# Nanobody design against an Actinoallomurus immunity protein 35 domain

The target is an immunity protein 35 domain-containing protein from Actinoallomurus.

Target sequence (possibly a single domain): MHSMTREAATRIAKLFIERTFPADQYPRIVIIDSATIESPCGWMFVYTTEKALETRDSNYGLIGAGPVLVRREDGRIVEFSSKYTPQAALQAYEQDPARFPSNG

Starting nanobody (numbered sequentially, like the target): QVQLVESGGGLVQAGGSLRLSCAASGFTFSSYAMGWYRQAPGKQRELVAAITTRGNPQYADFVEGRFTISRGNAKNTVYLQMNSLSVEDTAVYYCATFEWDGGYFHVAYWGQGTQVTVSS

Co-folded model of the target and the binder:
């Protein structure tokens, strides 16, 4: 496997979501495709409950879910605090990747 | 101008309790989700608790039932009752407002923070 695709990165992000928000404790969580940011270092994803997207009602929204980067180089996840917007998280990562260790 | 002013922090012994308050002004308080974040030295600022406009709370896993968030819309104030405190709860606690971006929340405004120090 010589290059990461957006499709592969999306599958990795979905697996992270399933591990982080088990279906027996949380409503269905989905990636917000329109908010995904592609960059040379990877893909930044944001996600929320499916119901919040379907209803556009913030009372179903997932609060405190930080964006996640799937790294292009190795497919590893970098988790960000929910204090970051996806744009700010990507900027912070690009400036100093060592601040944001990946997990496997 | 939006202002969020935290109070109620201080020094407390492990096992003790504190009640944080955040007085809000400059916006329609009842129209925004509110929350508490904390930041310990060397760590990222992390969510502790959040509360929707309808009063539905969400908590970080580490809270483990020890904290309760509430809001008083008539007083434009969000509260965090913190019980069974441990040294790991030592941090600056920040009040936040959330803006809804049509799919997810992001923090729009931060308070200045209040120090909570838990001694062993």
């Amino acid at each position: 496997m010589h290059s990461m695709t957006r499709e592969a990165a999306t599958r990795i992000a979905k697996l992270f979501i399933e591990r982080t928000f088990p279906a027996d404790q949380y409503p269905r969580i989905v990636i917000i495709d329109s908010a995904t940011i592609e960059s040379p270092c990877g893909w930044m994803f944001v996600y929320t409950t499916e119901k919040a997207l379907e209803t556009r009602d913030s009372n179903y929204g997932l609060i405190g879910a930080g964006p996640v980067l799937v790294r292009r180089e190795d497919g590893r996840i970098v988790e960000f605090s929910s204090k970051y917007t996806p744009q700010a998280a990507l900027q912070a990562y690009e400036q100093d990747p060592a601040r944001f260790p990946s997990n496997g | 101008q939006v202002q969020l002013v935290e109070s109620g922090g201080g020094l407390v012994q492990a096992g003790g309790s504190l009640r944080l308050s955040c007085a809000a002004s400059g916006f329609t308080f009842s129209s925004y989700a509110m929350g508490w974040y904390r930041q310990a030295p060397g760590k990222q600022r992390e969510l502790v608790a959040a509360i929707t406009t309808r009063g539905n709370p969400q908590y970080a896993d580490f809270v483990e039932g020890r904290f309760t968030i509430s809001r008083g819309n008539a007083k434009n104030t969000v509260y965090l009752q913190m019980n069974s405190l441990s040294v790991e709860d030592t941090a600056v606690y920040y009040c936040a407002t959330f803006e809804w971006d049509g799919g997810y929340f992001h923090v729009a405004y931060w308070g200045q923070g209040t120090q909570v120090t838990v001694s062993s």

All structures and binding outcomes described here come from computation, not from experiment.

## Round 1: Y104F

Y104F, in CDR3, reduces predicted binding, so the starting design remains the incumbent. Both rings lie against target I32, V46 and P86. Phenylalanine lacks only the hydroxyl, and the contacts do not explain why that matters.

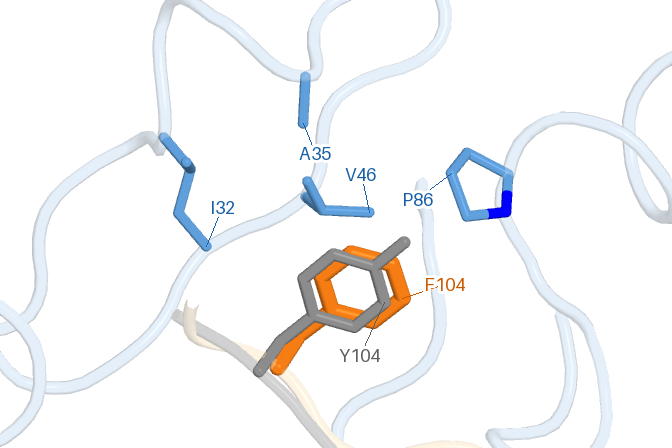
Y104F beside target I32, V46 and P86, with the old side chain in gray, the new one in orange and target residues in blue. Each close-up shows one of several predicted models, with close polar atoms joined by dashes; the text follows the consensus of the predictions, so the two can differ.

## Round 2: Q58H

The CDR2 mutation Q58H comes out behind in the prediction and is dropped. Glutamine hydrogen-bonds to the backbone of target G61 and I63 while resting against I63. The histidine variant cannot be placed reliably on the target. A rigid ring may be unable to reach the backbone groups that a flexible amide can.

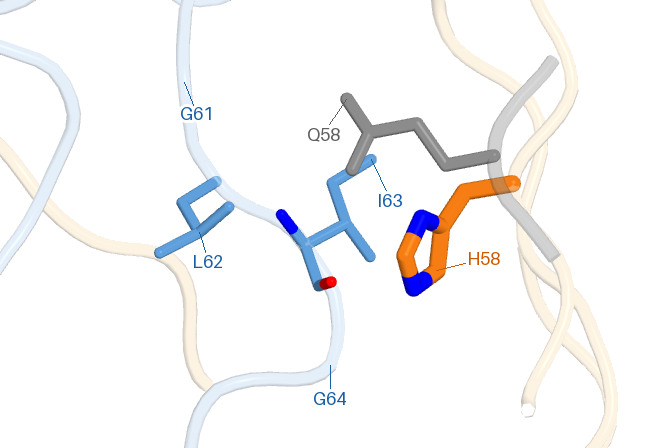
Q58H with the target loop from G61 to G64.

## Round 3: F105M

With F105M in CDR3, predicted binding is reduced, and F105 stays. The phenylalanine spans target S58, G61, L62 and I63, whereas methionine reaches only I63. Both are hydrophobic, so the difference probably lies in shape: a flat ring covers more of this loop than a slender chain does.

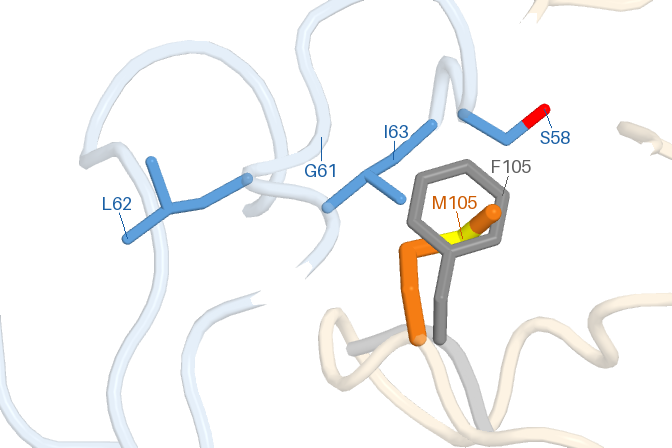
F105M with target S58, G61, L62 and I63.

## Round 4: A50I

A50I, in CDR2, falls far behind the incumbent in the prediction and is discarded. The alanine methyl sits against target I63, and the isoleucine variant yields no trustworthy model of the complex. A larger hydrophobic group suits I63 chemically, but there is probably no room here for a branched side chain.

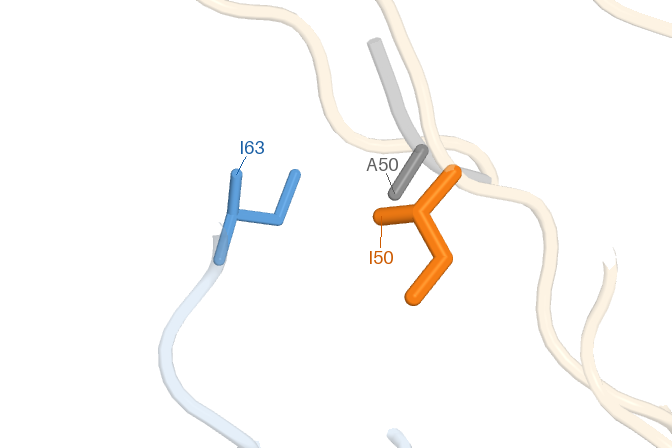
A50I next to target I63.

## Round 5: F98V

F98V, in CDR3, leaves predicted binding essentially unchanged, and the incumbent keeps F98. Phenylalanine leans on target I63, while the shorter valine only grazes it. Giving up most of that contact has little effect, which suggests that this ring contributes little.

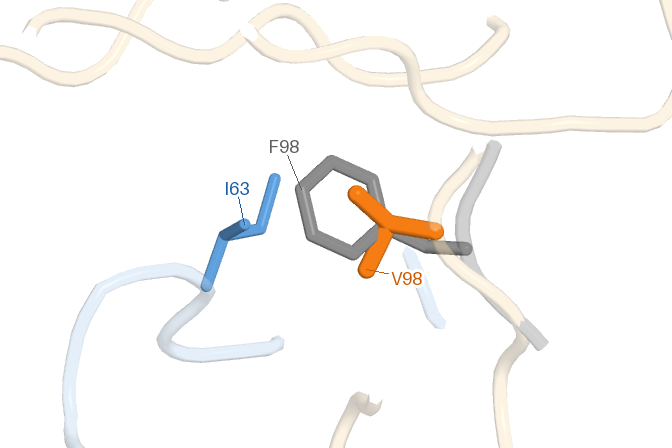
F98V next to target I63.

## Round 6: R54H

Predicted binding is reduced by R54H in CDR2, so the mutation is not kept. Arginine forms a salt bridge with target D57, lies against target N59 and hydrogen-bonds to N59 through its own backbone. Histidine still touches N59 and bonds to it, but the salt bridge and the backbone bond are gone. This round alone cannot tell which loss matters.

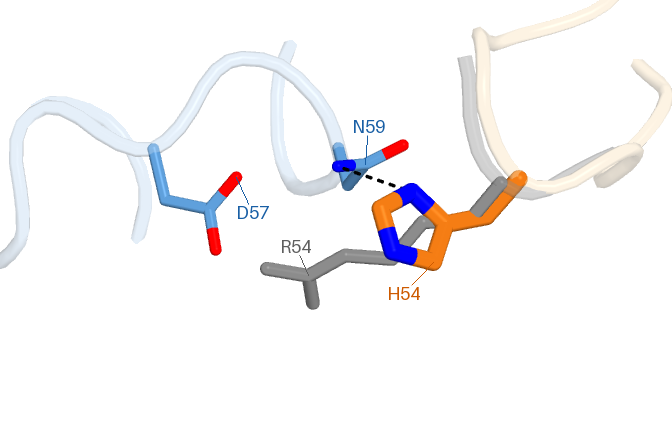
R54H with target D57 and N59.

## Round 7: F105R

F105R, in CDR3, greatly reduces predicted binding, and the incumbent stands. Phenylalanine covers target S58, G61, L62 and I63; with arginine, the binder's position becomes uncertain. A charge is probably costly against this largely nonpolar patch. Together with F105M, the result points to a need for a broad, uncharged ring.

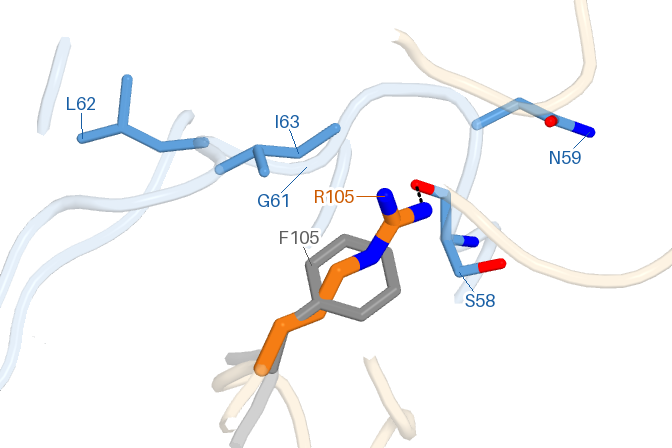
F105R with target S58, N59 and G61 to I63.

## Round 8: R54G

R54G, in CDR2, comes out about level in the prediction, so R54 remains. Glycine gives up the salt bridge to target D57 and the side-chain contact with target N59, yet retains the backbone hydrogen bond to N59. The salt bridge therefore looks dispensable. The backbone bond, present with arginine and glycine but absent with histidine, is the likelier explanation for round 6.

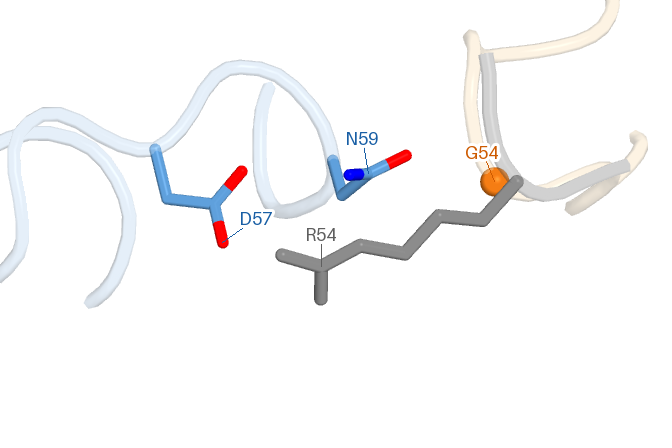
R54G with target D57 and N59.

## Round 9: T52F

T52F, in CDR2, improves predicted binding and joins the incumbent. Threonine touches only target N59, to which it hydrogen-bonds. Phenylalanine forgoes that bond and spreads across target S58, N59, G61 and I63.

Elsewhere, binder L47 gains contact with target I63, and the backbone of binder T53 bonds to target N59, while binder Q58 loses its bond to the target G61 backbone. Wider coverage of the loop appears to outweigh the polar contacts lost.

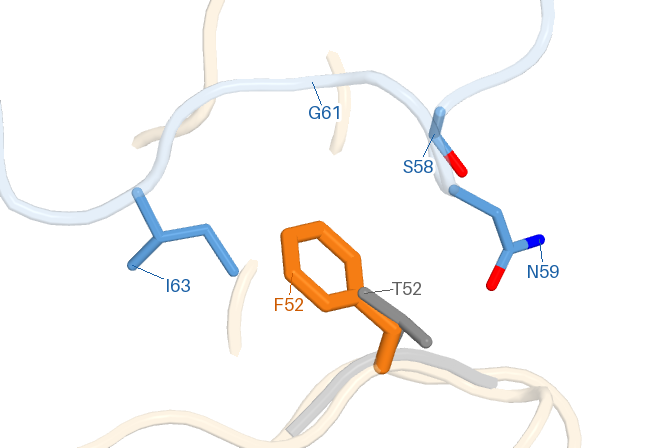
T52F with target S58, N59, G61 and I63.

## Round 10: F52S

F52S, at the same CDR2 position, comes out far behind in the prediction, and F52 is retained. Serine restores a hydrogen bond to target N59, and binder Q58 regains its bond to the target G61 backbone. However, the ring's broad contact disappears, binder L47 leaves target I63, and binder Q44 no longer rests against target S81. Across threonine, phenylalanine and serine, covering surface seems to count for more than hydrogen bonding here.

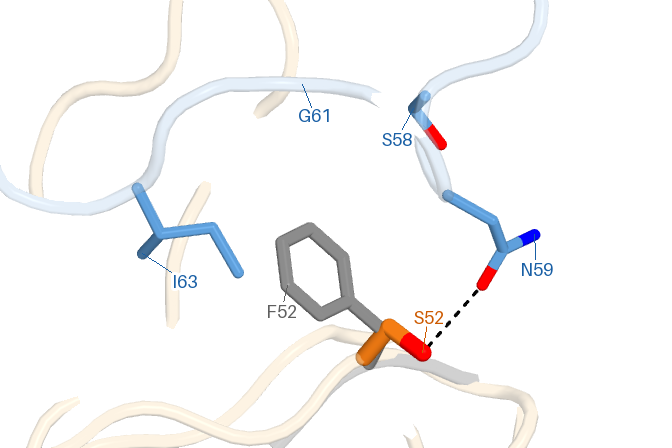
F52S with target S58, N59, G61 and I63.

## Round 11: F98L

Predicted binding is about unchanged with F98L in CDR3, which is not carried forward. Leucine meets target I63 as phenylalanine does, and binder V107 picks up a contact with target K83. Since valine also makes little difference, position 98 seems to accept hydrophobic side chains of several sizes.

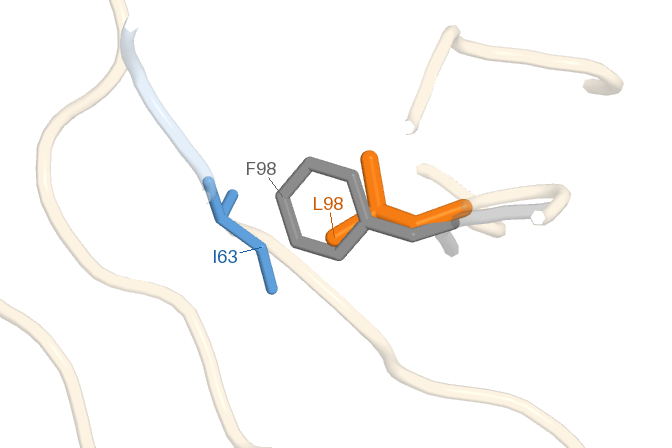
F98L next to target I63.

## Round 12: T53Y

T53Y, in CDR2, sharply reduces predicted binding and is discarded. Threonine hydrogen-bonds to target N59 through both its backbone and its side chain. No dependable arrangement emerges for the tyrosine variant. Tyrosine also has a hydroxyl, but carries it at the far end of a bulky ring, probably too distant to take over the threonine's role.

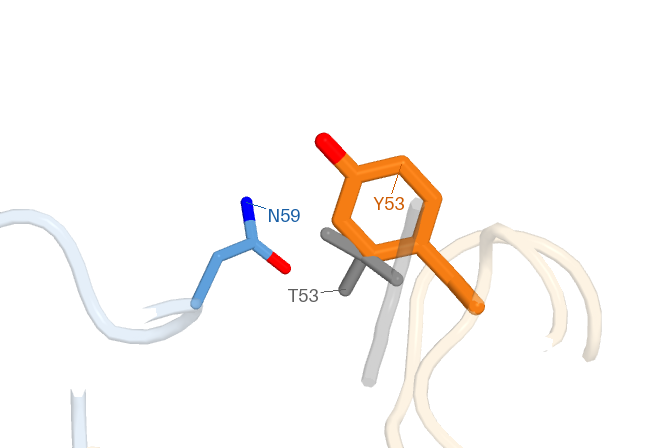
T53Y next to target N59.

## Round 13: T53L/F98M

T53L/F98M, changing CDR2 and CDR3 together, lands far behind in the prediction, and neither mutation is kept. In the incumbent, T53 bonds to target N59 and F98 touches target I63; the variant's contacts are too uncertain to read. T53L is the more plausible cause, since it removes a bonding hydroxyl and position 98 has tolerated other changes, but the pair does not isolate it.

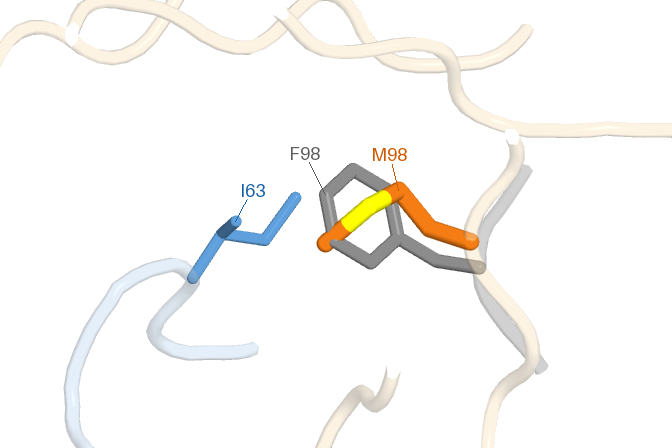
F98M, from the T53L/F98M pair, next to target I63.

## Round 14: Y32H/N56G

With Y32H in CDR1 and N56G in CDR2, predicted binding is greatly reduced, so both are dropped. Binder Y32 has no persistent target contact, and binder N56 only brushes target N59. The variant cannot be modelled on the target with any certainty, and such sparse contacts do not explain the loss. Either residue might support the shape of its loop, but their effects cannot be separated.

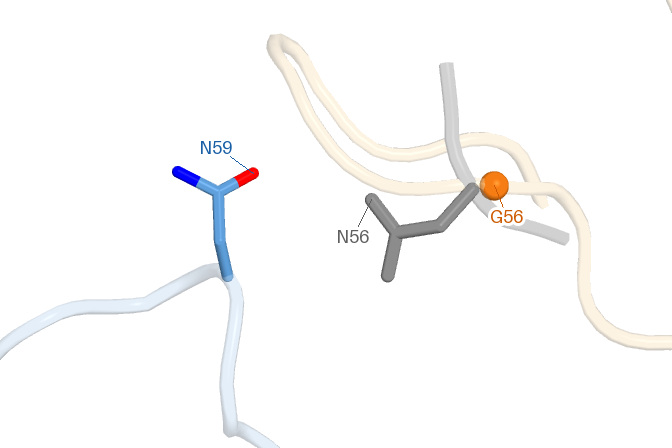
N56G, from the Y32H/N56G pair, next to target N59.

## Round 15: W100Y/V107T

The CDR3 pair W100Y/V107T comes out ahead in the prediction, and both mutations enter the incumbent alongside T52F. Tryptophan contacts target A52, S58 and G61, while the smaller tyrosine keeps only S58. Valine has no lasting target contact, but threonine hydrogen-bonds to target S82, both through its hydroxyl and backbone to backbone.

Binder N56 also gains a bond to the target N59 backbone. In the binder's framework, Q44 stops resting on target S81, R45 loses its backbone bond to S81, and L47 leaves target G64. The new hydrogen bonds may more than repay these losses, though neither mutation can be credited alone.

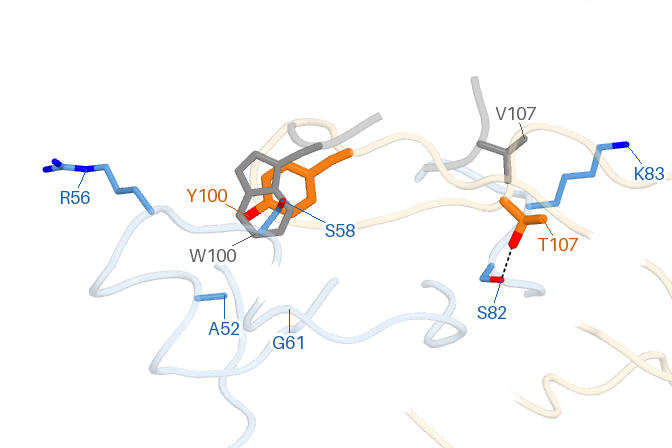
W100Y/V107T with target residues including A52, S58, G61 and S82.

## Round 16: N56H

N56H, in CDR2, reduces predicted binding, and N56 stays. Histidine preserves the hydrogen bond to the target N59 backbone and adds close contact with that residue. Meanwhile, binder T107 loses its side-chain bond to target S82 and touches target K83. These mixed changes offer no clear explanation for the result.

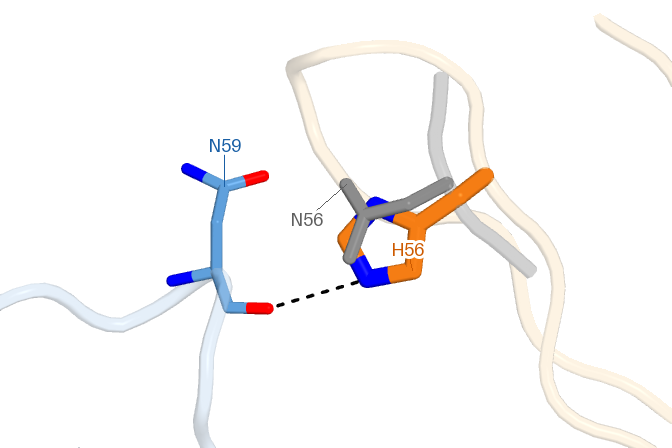
N56H next to target N59.

## Round 17: H106Y

Predicted binding is improved by H106Y in CDR3, and this variant becomes the incumbent. Histidine and tyrosine both lie against target T85, so the visible changes involve their neighbors. The backbone of binder G103 regains the hydrogen bond to target T48 seen in the starting design. Binder Y104 trades contact with target I32 for P67 and bonds to the target Y84 backbone, while binder T107 loses its side-chain bond to target S82. The larger ring may help by reseating this stretch of CDR3.

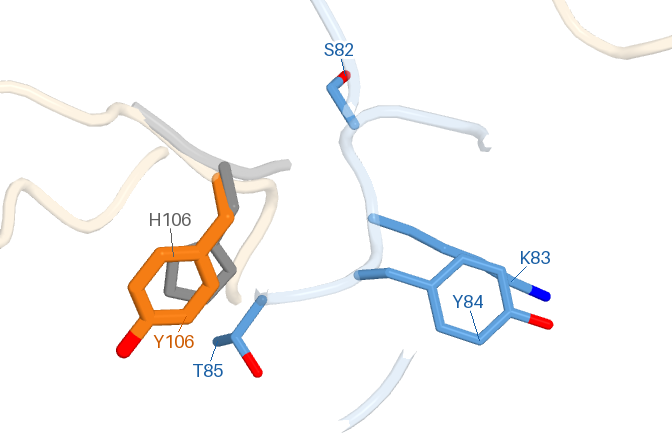
H106Y with the target loop from S82 to T85.

## Round 18: G102I

G102I, in CDR3, comes out behind in the prediction and is not adopted. Glycine only skims target I32 and L53. Isoleucine does much the same, adding a faint touch on target S34, and binder D61 in the framework loses its hydrogen bond to target Y26. The added bulk gains little contact and may restrict a loop conformation that glycine permits.

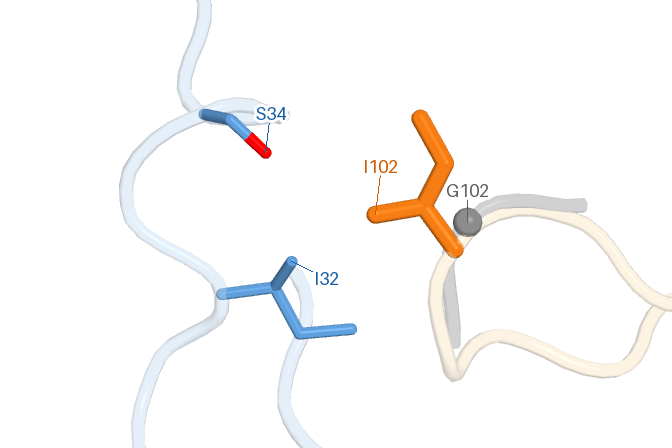
G102I with target I32 and S34.

## Final design: T52F/W100Y/H106Y/V107T

The best design carries T52F/W100Y/H106Y/V107T. Its predicted binding is greatly improved over the start, and its interface is modelled with confidence.

Final sequence: QVQLVESGGGLVQAGGSLRLSCAASGFTFSSYAMGWYRQAPGKQRELVAAIFTRGNPQYADFVEGRFTISRGNAKNTVYLQMNSLSVEDTAVYYCATFEYDGGYFYTAYWGQGTQVTVSS

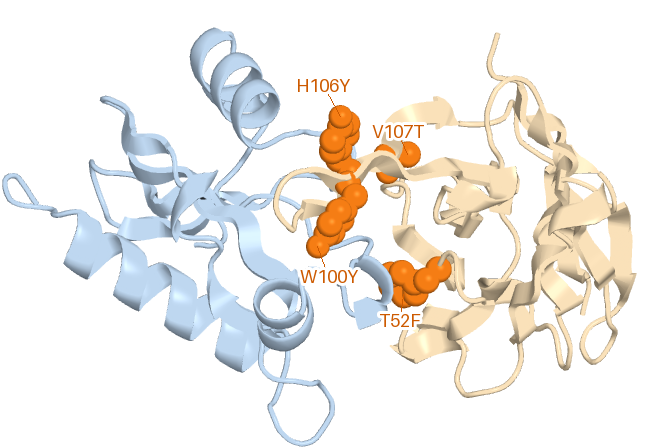
The final complex, with the target in pale blue, the binder in pale orange and the T52F/W100Y/H106Y/V107T side chains as orange spheres.

## What the predictions favor against this target

The predictions favor broad aromatic coverage of the target segment from S58 to I63. Phenylalanine supplies it at binder positions 52 and 105, ahead of threonine or serine at 52 and methionine or arginine at 105. Nearby, binder position 50 favors a small alanine over isoleucine, whereas 98 accepts phenylalanine, leucine or valine.

Polar binder residues complete this patch: T53 and N56 hydrogen-bond to target N59, and Q58 bonds to the target I63 backbone. Each fares better in the prediction than the ring tried in its place. At binder position 54, the backbone bond to target N59 appears to matter more than the positive charge.

Along target S82 to P86, the predictions favor tyrosine at binder positions 104 and 106. Binder T107 adds a backbone bond to target S82, although its benefit is seen only together with W100Y.

The mutations most disfavored in the predictions are added bulk at binder positions 50 and 53, a small serine at 52 and arginine at 105. Histidine at 54, 56 or 58 is also best avoided. Sparse contact does not make a position safe to change: both G102I and Y32H/N56G reduce predicted binding.